# Side chains at the interface of a minibinder and a DUF4843 protein

The starting design was a 93-residue minibinder modelled against a DUF4843 domain-containing protein from Sphingobacterium, where it sat on a site made mostly of loops.

Target sequence: MKKRLLTFIGAGIALVCCLQGCKEDAKLMFDDSEPKVSFDKRFSGTLVDSVNYSFAFQSSDIVTDTVQIPLRIIGLPRPVDRPVAIALTAGSTAREGYHFKLENAFIPADASDGLVDLIFFRRAGLKDSVVTAELKIVANNDFKPGYDDKGVSAVLDRLTWRFTLTDKLEKPSIWDSYWKNLFGDYSNTKILFLTQLLNYSNWNQGGLFPQDSNRMLAQARLGIYEYEKANGPMLDEHGNRVIIP

Starting design: GDKLEVQPLELYFEKDGDDDYLVFTFEVTTTDDDGDKDTDVVTIKVHDGKVYYESDNSDSSIKAEAKVEPGKVSITIEKDGKKQIVLFKVTAL

In silico complex, binder last:
């Protein structure tokens, strides 16, 4: 009887010690009295933390354009719209109210998500410059910034969103590594012609499917042929004939 | 030595028709003796006290259990025999 009692007491003590150890490791991570918000960056193989925008490939009557920045809360929906505070960081060269503005920076009632309108303005100085911005989530009465992942993963920084903005006609950085294989050597005349002909402006992006790139090449070849039939050789800004291989 | 760190990234309420889910996303990081980090991400959904994994929990080395109590959700994350309990105060539950 005493041996069975001691064994039972010993087993009970060991169980309680294990439970106390687990409780000591528990961390309070969230309290819904302090809701949080972050930029909603897709992460499983597609990370969208920035945009490089150029007006240079838009027609001259396009003087504004809008991109959307997604938001996601950390917490539960509330039955009211809740503003989200977003600030421009020091070291940014884009000026709020001049180069861009933000509209609809809120989480709608009963939603866990929001979409901020980032509106770009085609200011004359952008012909000669590239401006940059880093936007960050800051606290307000409705939200604190989401989780800070410093030291865990730099690619999962959900507290900042970056952009570049220009109206400068520049050779796309991927021209020689990607577009040259399709359309040959770069010229300002060539890219402007192709932009209008193909109704295509995403020259800083690659990764077209083969059927799309084959279609675009066929259209480019026909377009240059028709132009030259009507106007004579197409000459670029250096006096060289524009060639589609 | 070996450390297990759990960093919450997302916690939100998702409606799917008439069903309501709490969705949790965690970074789960182990640090080896050289200070090298190995980070995995797991997304779980909690409904009726049951845990559902997103389809990308491809490495079965991470296990999660949820305990839902009035005003509180406790998530136990386990990787490589080590556990971390994370607590969420959610008064609407």
């Amino acid at each position: 009887m005493k041996k069975r009692l001691l064994t039972f007491i010993g087993a009970g003590i060991a169980l309680v010690c294990c439970l106390q150890g687990c409780k000591e490791d528990a961390k309070l991570m969230f309290d819904d009295s302090e809701p949080k918000v972050s930029f909603d960056k897709r992460f499983s193989g597609t990370l969208v933390d920035s945009v490089n925008y150029s007006f240079a490939f838009q027609s001259s009557d396009i003087v504004t354009d809008t991109v959307q920045i997604p938001l996601r809360i950390i917490g539960l929906p509330r039955p009211v719209d809740r503003p989200v505070a977003i600030a421009l960081t020091a070291g940014s060269t884009a000026r709020e109210g001049y180069h861009f503005k933000l509209e609809n920076a809120f989480i709608p009632a009963d939603a866990s998500d929001g979409l901020v309108d980032l509106i770009f303005f085609r200011r004359a100085g952008l012909k000669d410059s590239v401006v940059t911005a880093e936007l960050k989530i800051v606290a307000n009465n409705d939200f604190k910034p989401g989780y800070d992942d410093k030291g865990v993963s730099a690619v999962l920084d959900r507290l900042t969103w970056r952009f570049t903005l220009t109206d400068k006609l520049e050779k796309p950085s991927i021209w020689d590594s990607y577009w040259k294989n399709l359309f040959g050597d770069y010229s300002n005349t060539k890219i402007l012609f192709l932009t209008q002909l193909l109704n295509y402006s995403n020259w800083n992006q690659g990764g077209l499917f083969p059927q799309d790139s084959n279609r675009m090449l066929a259209q480019a070849r026909l377009g240059i042929y028709e132009y030259e039939k009507a106007n004579g050789p197409m000459l670029d800004e250096h006096g060289n004939r524009v060639i589609i291989p | 030595g070996d450390k297990l760190e759990v960093q919450p990234l997302e916690l939100y309420f998702e409606k799917d028709g008439d069903d309501d889910y709490l969705v949790f996303t965690f970074e789960v990081t182990t640090t080896d003796d050289d200070g090298d980090k190995d980070t995995d991400v797991v997304t779980i959904k909690v409904h009726d006290g049951k845990v559902y994994y997103e389809s990308d929990n491809s490495d079965s080395s991470i296990k999660a259990e949820a305990k839902v109590e009035p005003g509180k959700v406790s998530i136990t994350i386990e990787k490589d025999g080590k556990k971390q309990i994370v607590l969420f105060k959610v008064t609407a539950l």

Two binder strands made most of the contacts. Strand 7 ran alongside target residues K27 to D32, joined to them by backbone hydrogen bonds. Strand 1 lay against target F30, G75, L76 and P77, and its side chains also reached target R72 and R158. From strand 2, binder E27 touched target V152.

All structures and all shifts in binding described here were computed, and none was checked by experiment. Each variant was made from the running best and compared with it.

## The patch around target F30 and L76

The first variant carried F88W on strand 7, and predicted binding was essentially unaffected. The phenylalanine had rested against target M29 and F30. The larger tryptophan kept F30, left M29 and reached G75 and L76 as the binder shifted.

Elsewhere, contacts formed with target I74 and L5, while binder E10 and V90 lost their packing and T91 lost a backbone hydrogen bond. Gains and losses may have cancelled, and the starting design remained the running best.

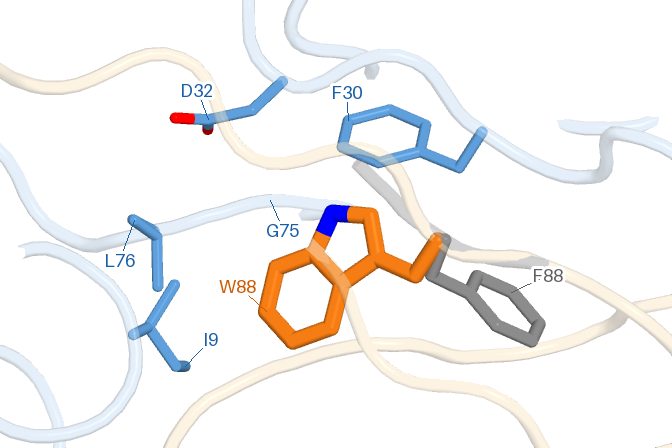
F88W with the old binder laid onto the new pose, showing the old side chain in gray, the new one in orange, and target residues including F30, G75 and L76 in blue. Only one of the repeated predictions is pictured each time, with dashes for its possible hydrogen bonds; the description keeps to bonds found in a majority of the models.

As a result of F13K on strand 1, predicted affinity rose. Like the phenylalanine, the lysine lay against target L76 and P77 and made a backbone hydrogen bond to target S112, so the contacts did not explain the gain. Possibly the site suited a flexible chain that could pack with its carbons and leave its charged tip in water. F13K was carried forward.

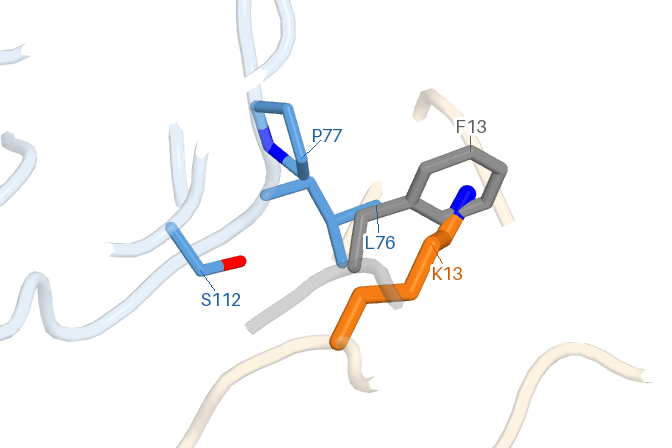
F13K beside target L76, P77 and S112.

## A binder loop outside the interface

S61D was neutral for predicted binding. Neither serine nor aspartate made lasting contact with the target from this loop, which probably left the new charge with little to act on. Binder L11 gained packing against target G75, and binder Q84 lost its packing against target K27. The change was not kept.

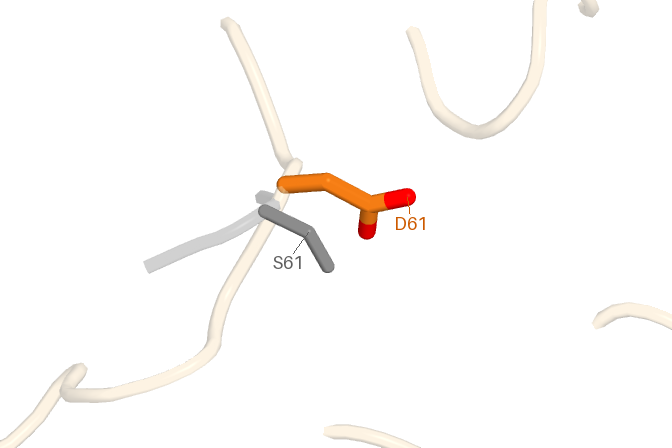
S61D, with no target residue near enough to draw.

## Around target D149 and A26

The next variant combined E27R on strand 2 with I85E on strand 7, and was predicted to bind more strongly than the running best. Binder E27 had held a negative charge near target D149. In a shifted pose, the arginine formed a salt bridge with that aspartate and packed against both it and target V152.

Binder E85 preserved the isoleucine's contact with target A26 and its backbone bond to target K27, and also reached target K23. Turning repulsion into attraction was a plausible source of the gain, but neither change was tested alone. Both were carried forward.

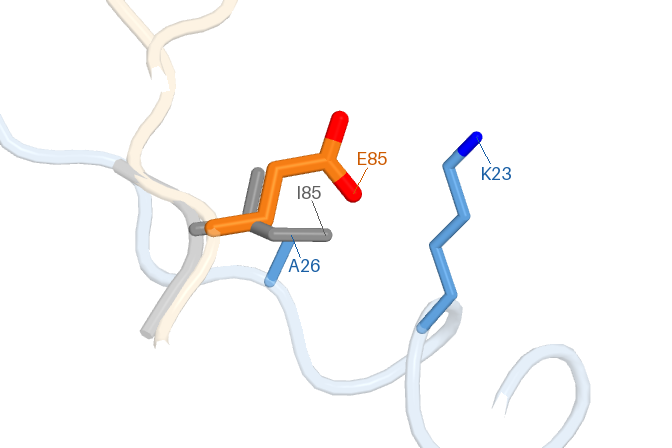
I85E near target K23 and A26, with the old binder laid onto the new pose.

## Strand 1 and target R72 and R158

With L9F and Y12H together, predicted binding suffered greatly. Binder position 9 moved from target D149 to R158. The histidine still touched target S112 but lost the tyrosine's hydrogen bond and packing with target R72.

The pose shifted, giving binder E10 a salt bridge to target R72 but placing binder R27 and K45 near the like charges of target R158 and R4, respectively. The loss could not be assigned to either change, and both were dropped.

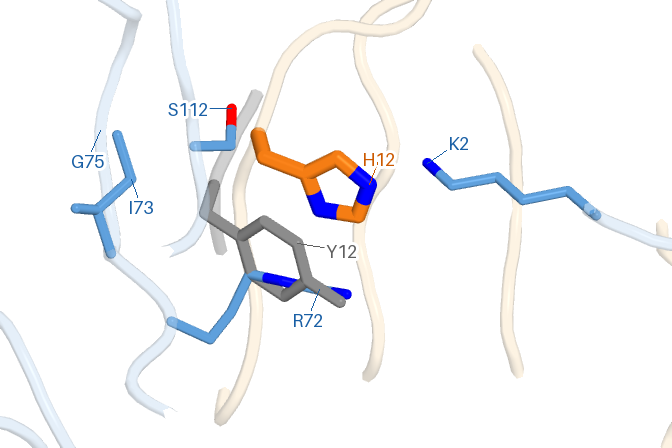
Y12H among target residues including R72, I73, G75 and S112.

L9R on its own resulted in a large loss of predicted affinity. The leucine had packed against target D149, and an arginine might have paired with that acid. Instead it ended up near the positive charge of target R158, the binder moved, and binder Y12 came away from target S112. Repulsion was a likely cause, a reminder that a new charge feels all of its neighbours. L9 stayed.

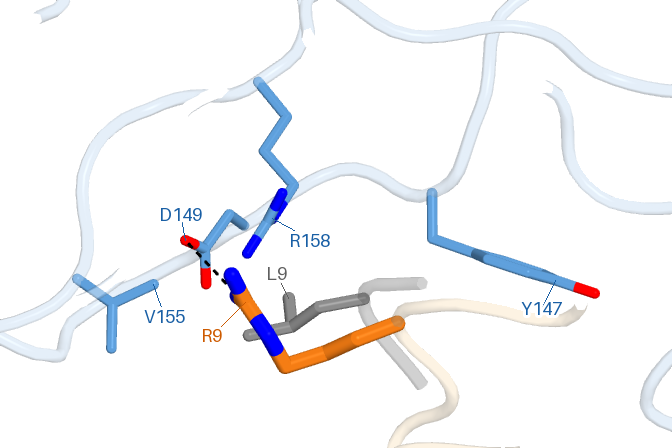
L9R with target Y147, D149, V155 and R158.

Y12V was strongly unfavorable for predicted binding. The variant could not be placed reliably on the target, so there were no new contacts to interpret. Valine has neither the tyrosine's broad ring nor its hydroxyl, and together with the histidine variant this suggested that the hold on target R72 mattered. Y12 was retained.

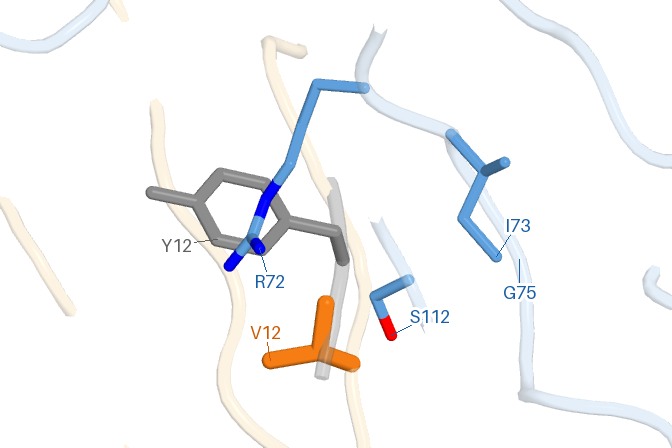
Y12V with target R72, I73, G75 and S112.

## The loop after strand 7

The variant carrying V90L was predicted to bind more strongly than the running best. Both side chains sat against target F30 and L76, while binder K89 lost its packing on target L28. Leucine is one carbon larger than valine and reaches farther, so it may have fitted the same hydrophobic patch more snugly. V90L was carried forward.

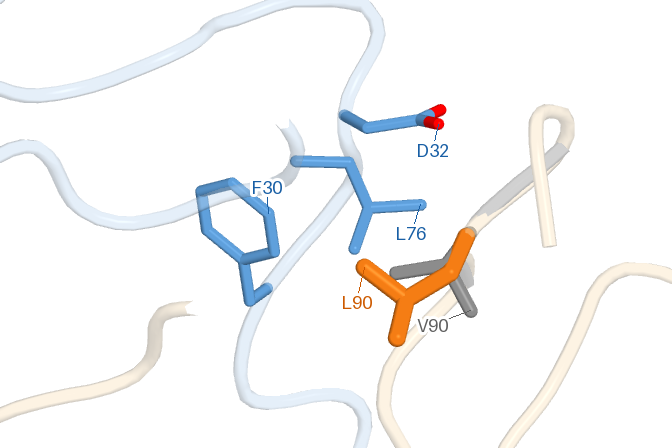
V90L beside target F30, D32 and L76.

## Strand 3 and the early part of strand 1

In the case of H47R on strand 3, modelled binding hardly changed. Neither residue engaged the target consistently, so the substitution probably lay too far out to matter. Binder R27 lost its contact with target V152 at no evident cost, and the running best stood.

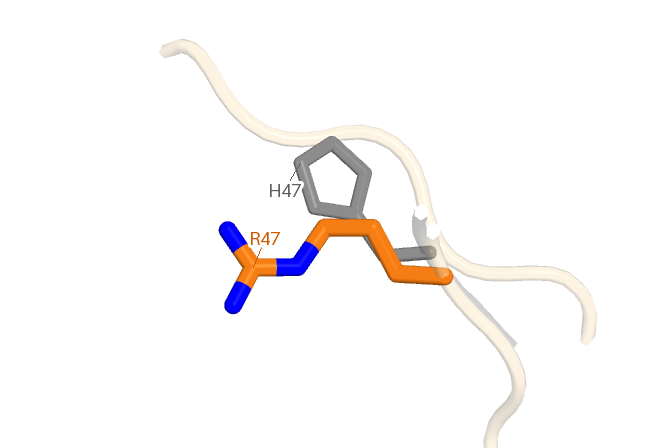
H47R, with no target residue within drawing range.

As a result of V6K on strand 1, predicted affinity fell sharply. Valine and lysine alike only grazed target M29, so direct contacts did not account for the drop. The pose shifted, however, and binder L9 lost its packing against target D149. The valine, a good strand former, may have helped position the rest of strand 1. It was left in place.

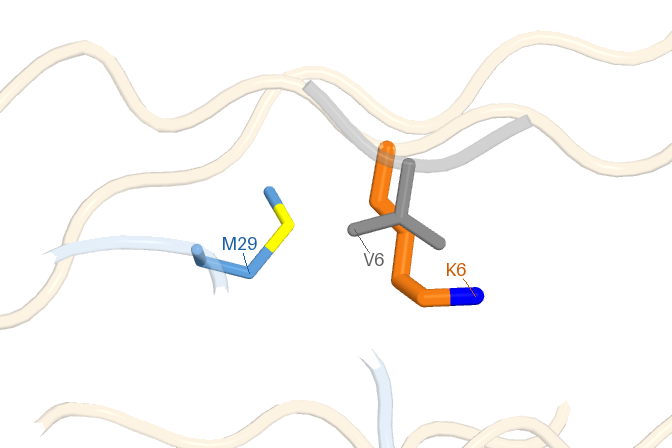
V6K near target M29.

## Along strands 1 and 7

The pair K13V and L87Q was neutral for predicted binding. Binder V13 gave up target L76 but kept P77 and the backbone bond to S112. Binder Q87 still lay against target L28, added A26, and preserved the backbone bonds to target K27 and M29.

Main-chain bonds do not require a particular side chain, which may explain the tolerance, although opposing effects could also have cancelled. Neither change was kept.

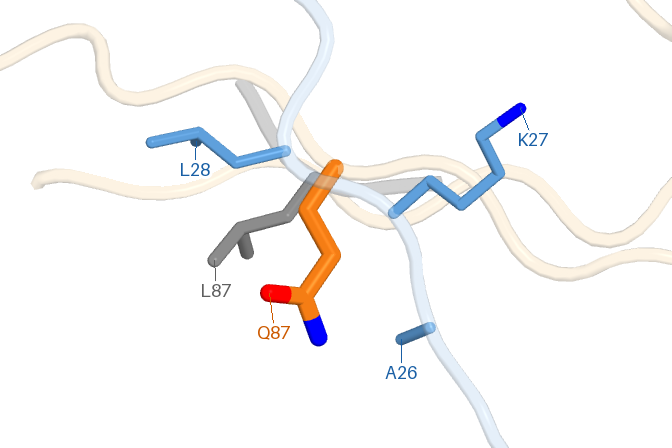
L87Q alongside target A26, K27 and L28.

A variant with L87W and K89N was expected to bind about as strongly as the running best. The tryptophan spread across target A26, K27 and L28, where leucine had touched only L28. The asparagine replaced the lysine's salt bridge to target D31 with a hydrogen bond.

Both positions kept their backbone bonds, again suggesting that the main chain did much of the work here. The running best was unchanged.

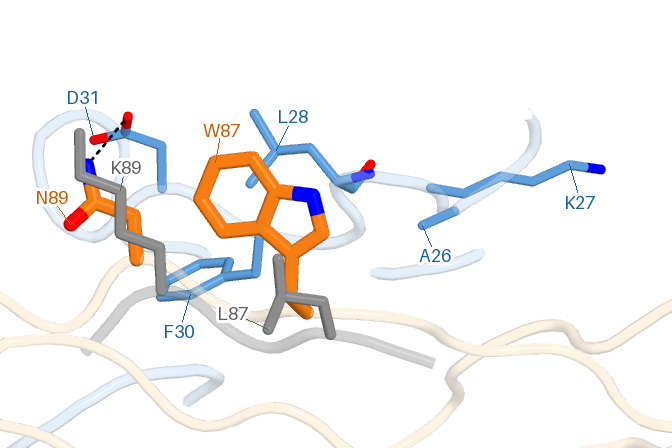
L87W and K89N with target A26, K27, L28, F30 and D31.

When E10V was combined with L93F, predicted binding suffered. Binder E10 had formed salt bridges with target R42 and R158, whereas the valine merely brushed target I74 and R158. At the binder's C-terminus, the phenylalanine settled against target L76, which the leucine had scarcely reached.

The pose shifted, and binder Y12 lost its hydrogen bond to target R72. The lost polar interactions may have outweighed the added packing, though the two changes were not separated. Both were dropped.

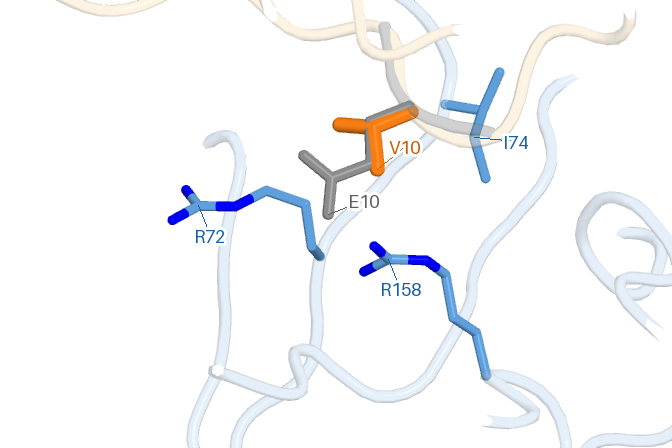
E10V near target R72, I74 and R158, with the old binder laid onto the new pose.

K13Y and K89H together resulted in a loss of predicted affinity. Binder Y13 kept the lysine's contacts with target L76, P77 and S112. Binder H89 retained its backbone bonds and added packing against target L28, but made a hydrogen bond to target D31 in place of the salt bridge.

That bridge had also vanished in the neutral variant containing K89N, so its loss was not a sufficient explanation. A poorer fit for aromatic rings at position 13 would agree with F13K, but this pair could not establish it. Both lysines stayed.

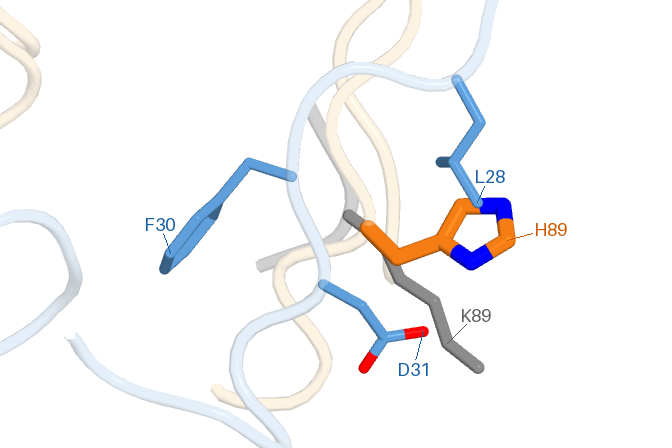
K89H beside target L28, F30 and D31.

## Near target R42 and G75

E54Q, in a binder loop, was neutral for computed binding. The glutamate had only skimmed target R42, and the glutamine made no persistent contact. So marginal an encounter between opposite charges had probably contributed little. The change was not adopted.

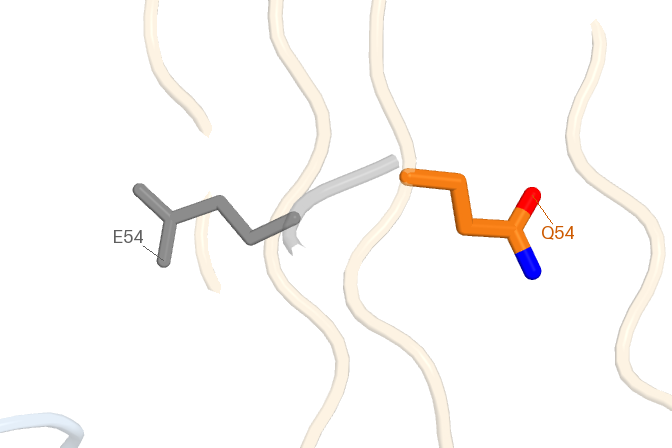
E54Q with the old binder laid onto the new pose and no target residue close enough to draw.

The variant carrying L11A on strand 1 was predicted to bind about as strongly as the running best. Alanine lost the leucine's packing against target F30 but kept the backbone bond to target G75. The hydrogen bonds from binder Y12 to target R72 and from binder A92 to target D32 also disappeared.

The contacts did not explain why these losses cost so little, but they suggested that the Y12 hydrogen bond was not essential by itself. L11 was retained.

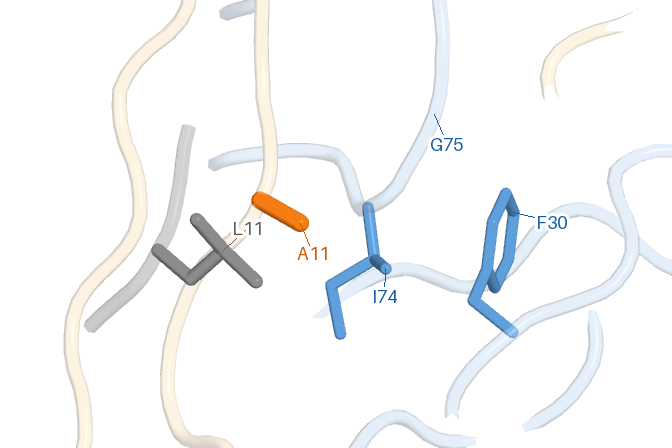
L11A with target F30, I74 and G75.

## The whole interface

The best design overall carried F13K, E27R, I85E and V90L. It was predicted to bind far better than the starting design, and its interface was modelled with confidence.

Final design: GDKLEVQPLELYKEKDGDDDYLVFTFRVTTTDDDGDKDTDVVTIKVHDGKVYYESDNSDSSIKAEAKVEPGKVSITIEKDGKKQEVLFKLTAL

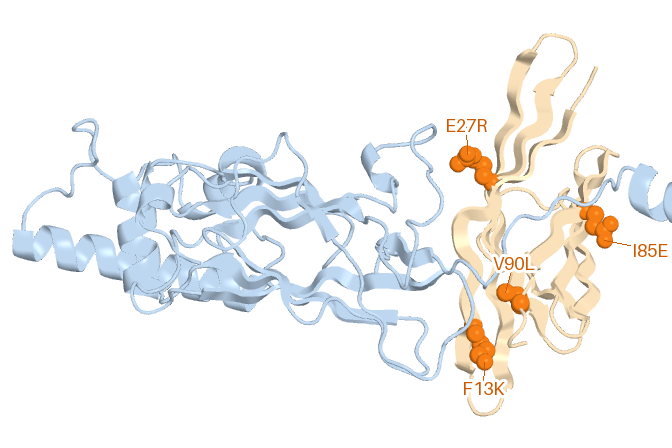
The final complex, with the target in pale blue, the binder in pale orange, and the side chains that differ from the start as orange spheres.

The predictions favored a binder held by backbone hydrogen bonds, from binder positions 85, 87 and 89 to the target's K27 to D32 stretch, and from positions 11 and 13 to target G75 and S112. Side chains at binder positions 11 and 87 appeared to have some freedom. On the hydrophobic patch of target F30 and L76, leucine was preferred to valine at binder position 90, and either phenylalanine or tryptophan served at 88. Lysine was preferred to phenylalanine at 13.

Against the target's charged residues, the predictions favored binder Y12 on target R72. On the evidence of paired changes, they also favored glutamate at binder position 10, between target R42 and R158, and arginine at 27, facing target D149, together with glutamate at 85. They argued against replacing binder V6 or L9 with a positively charged residue, against giving up the tyrosine at 12 and, less certainly, against removing the charge at 10.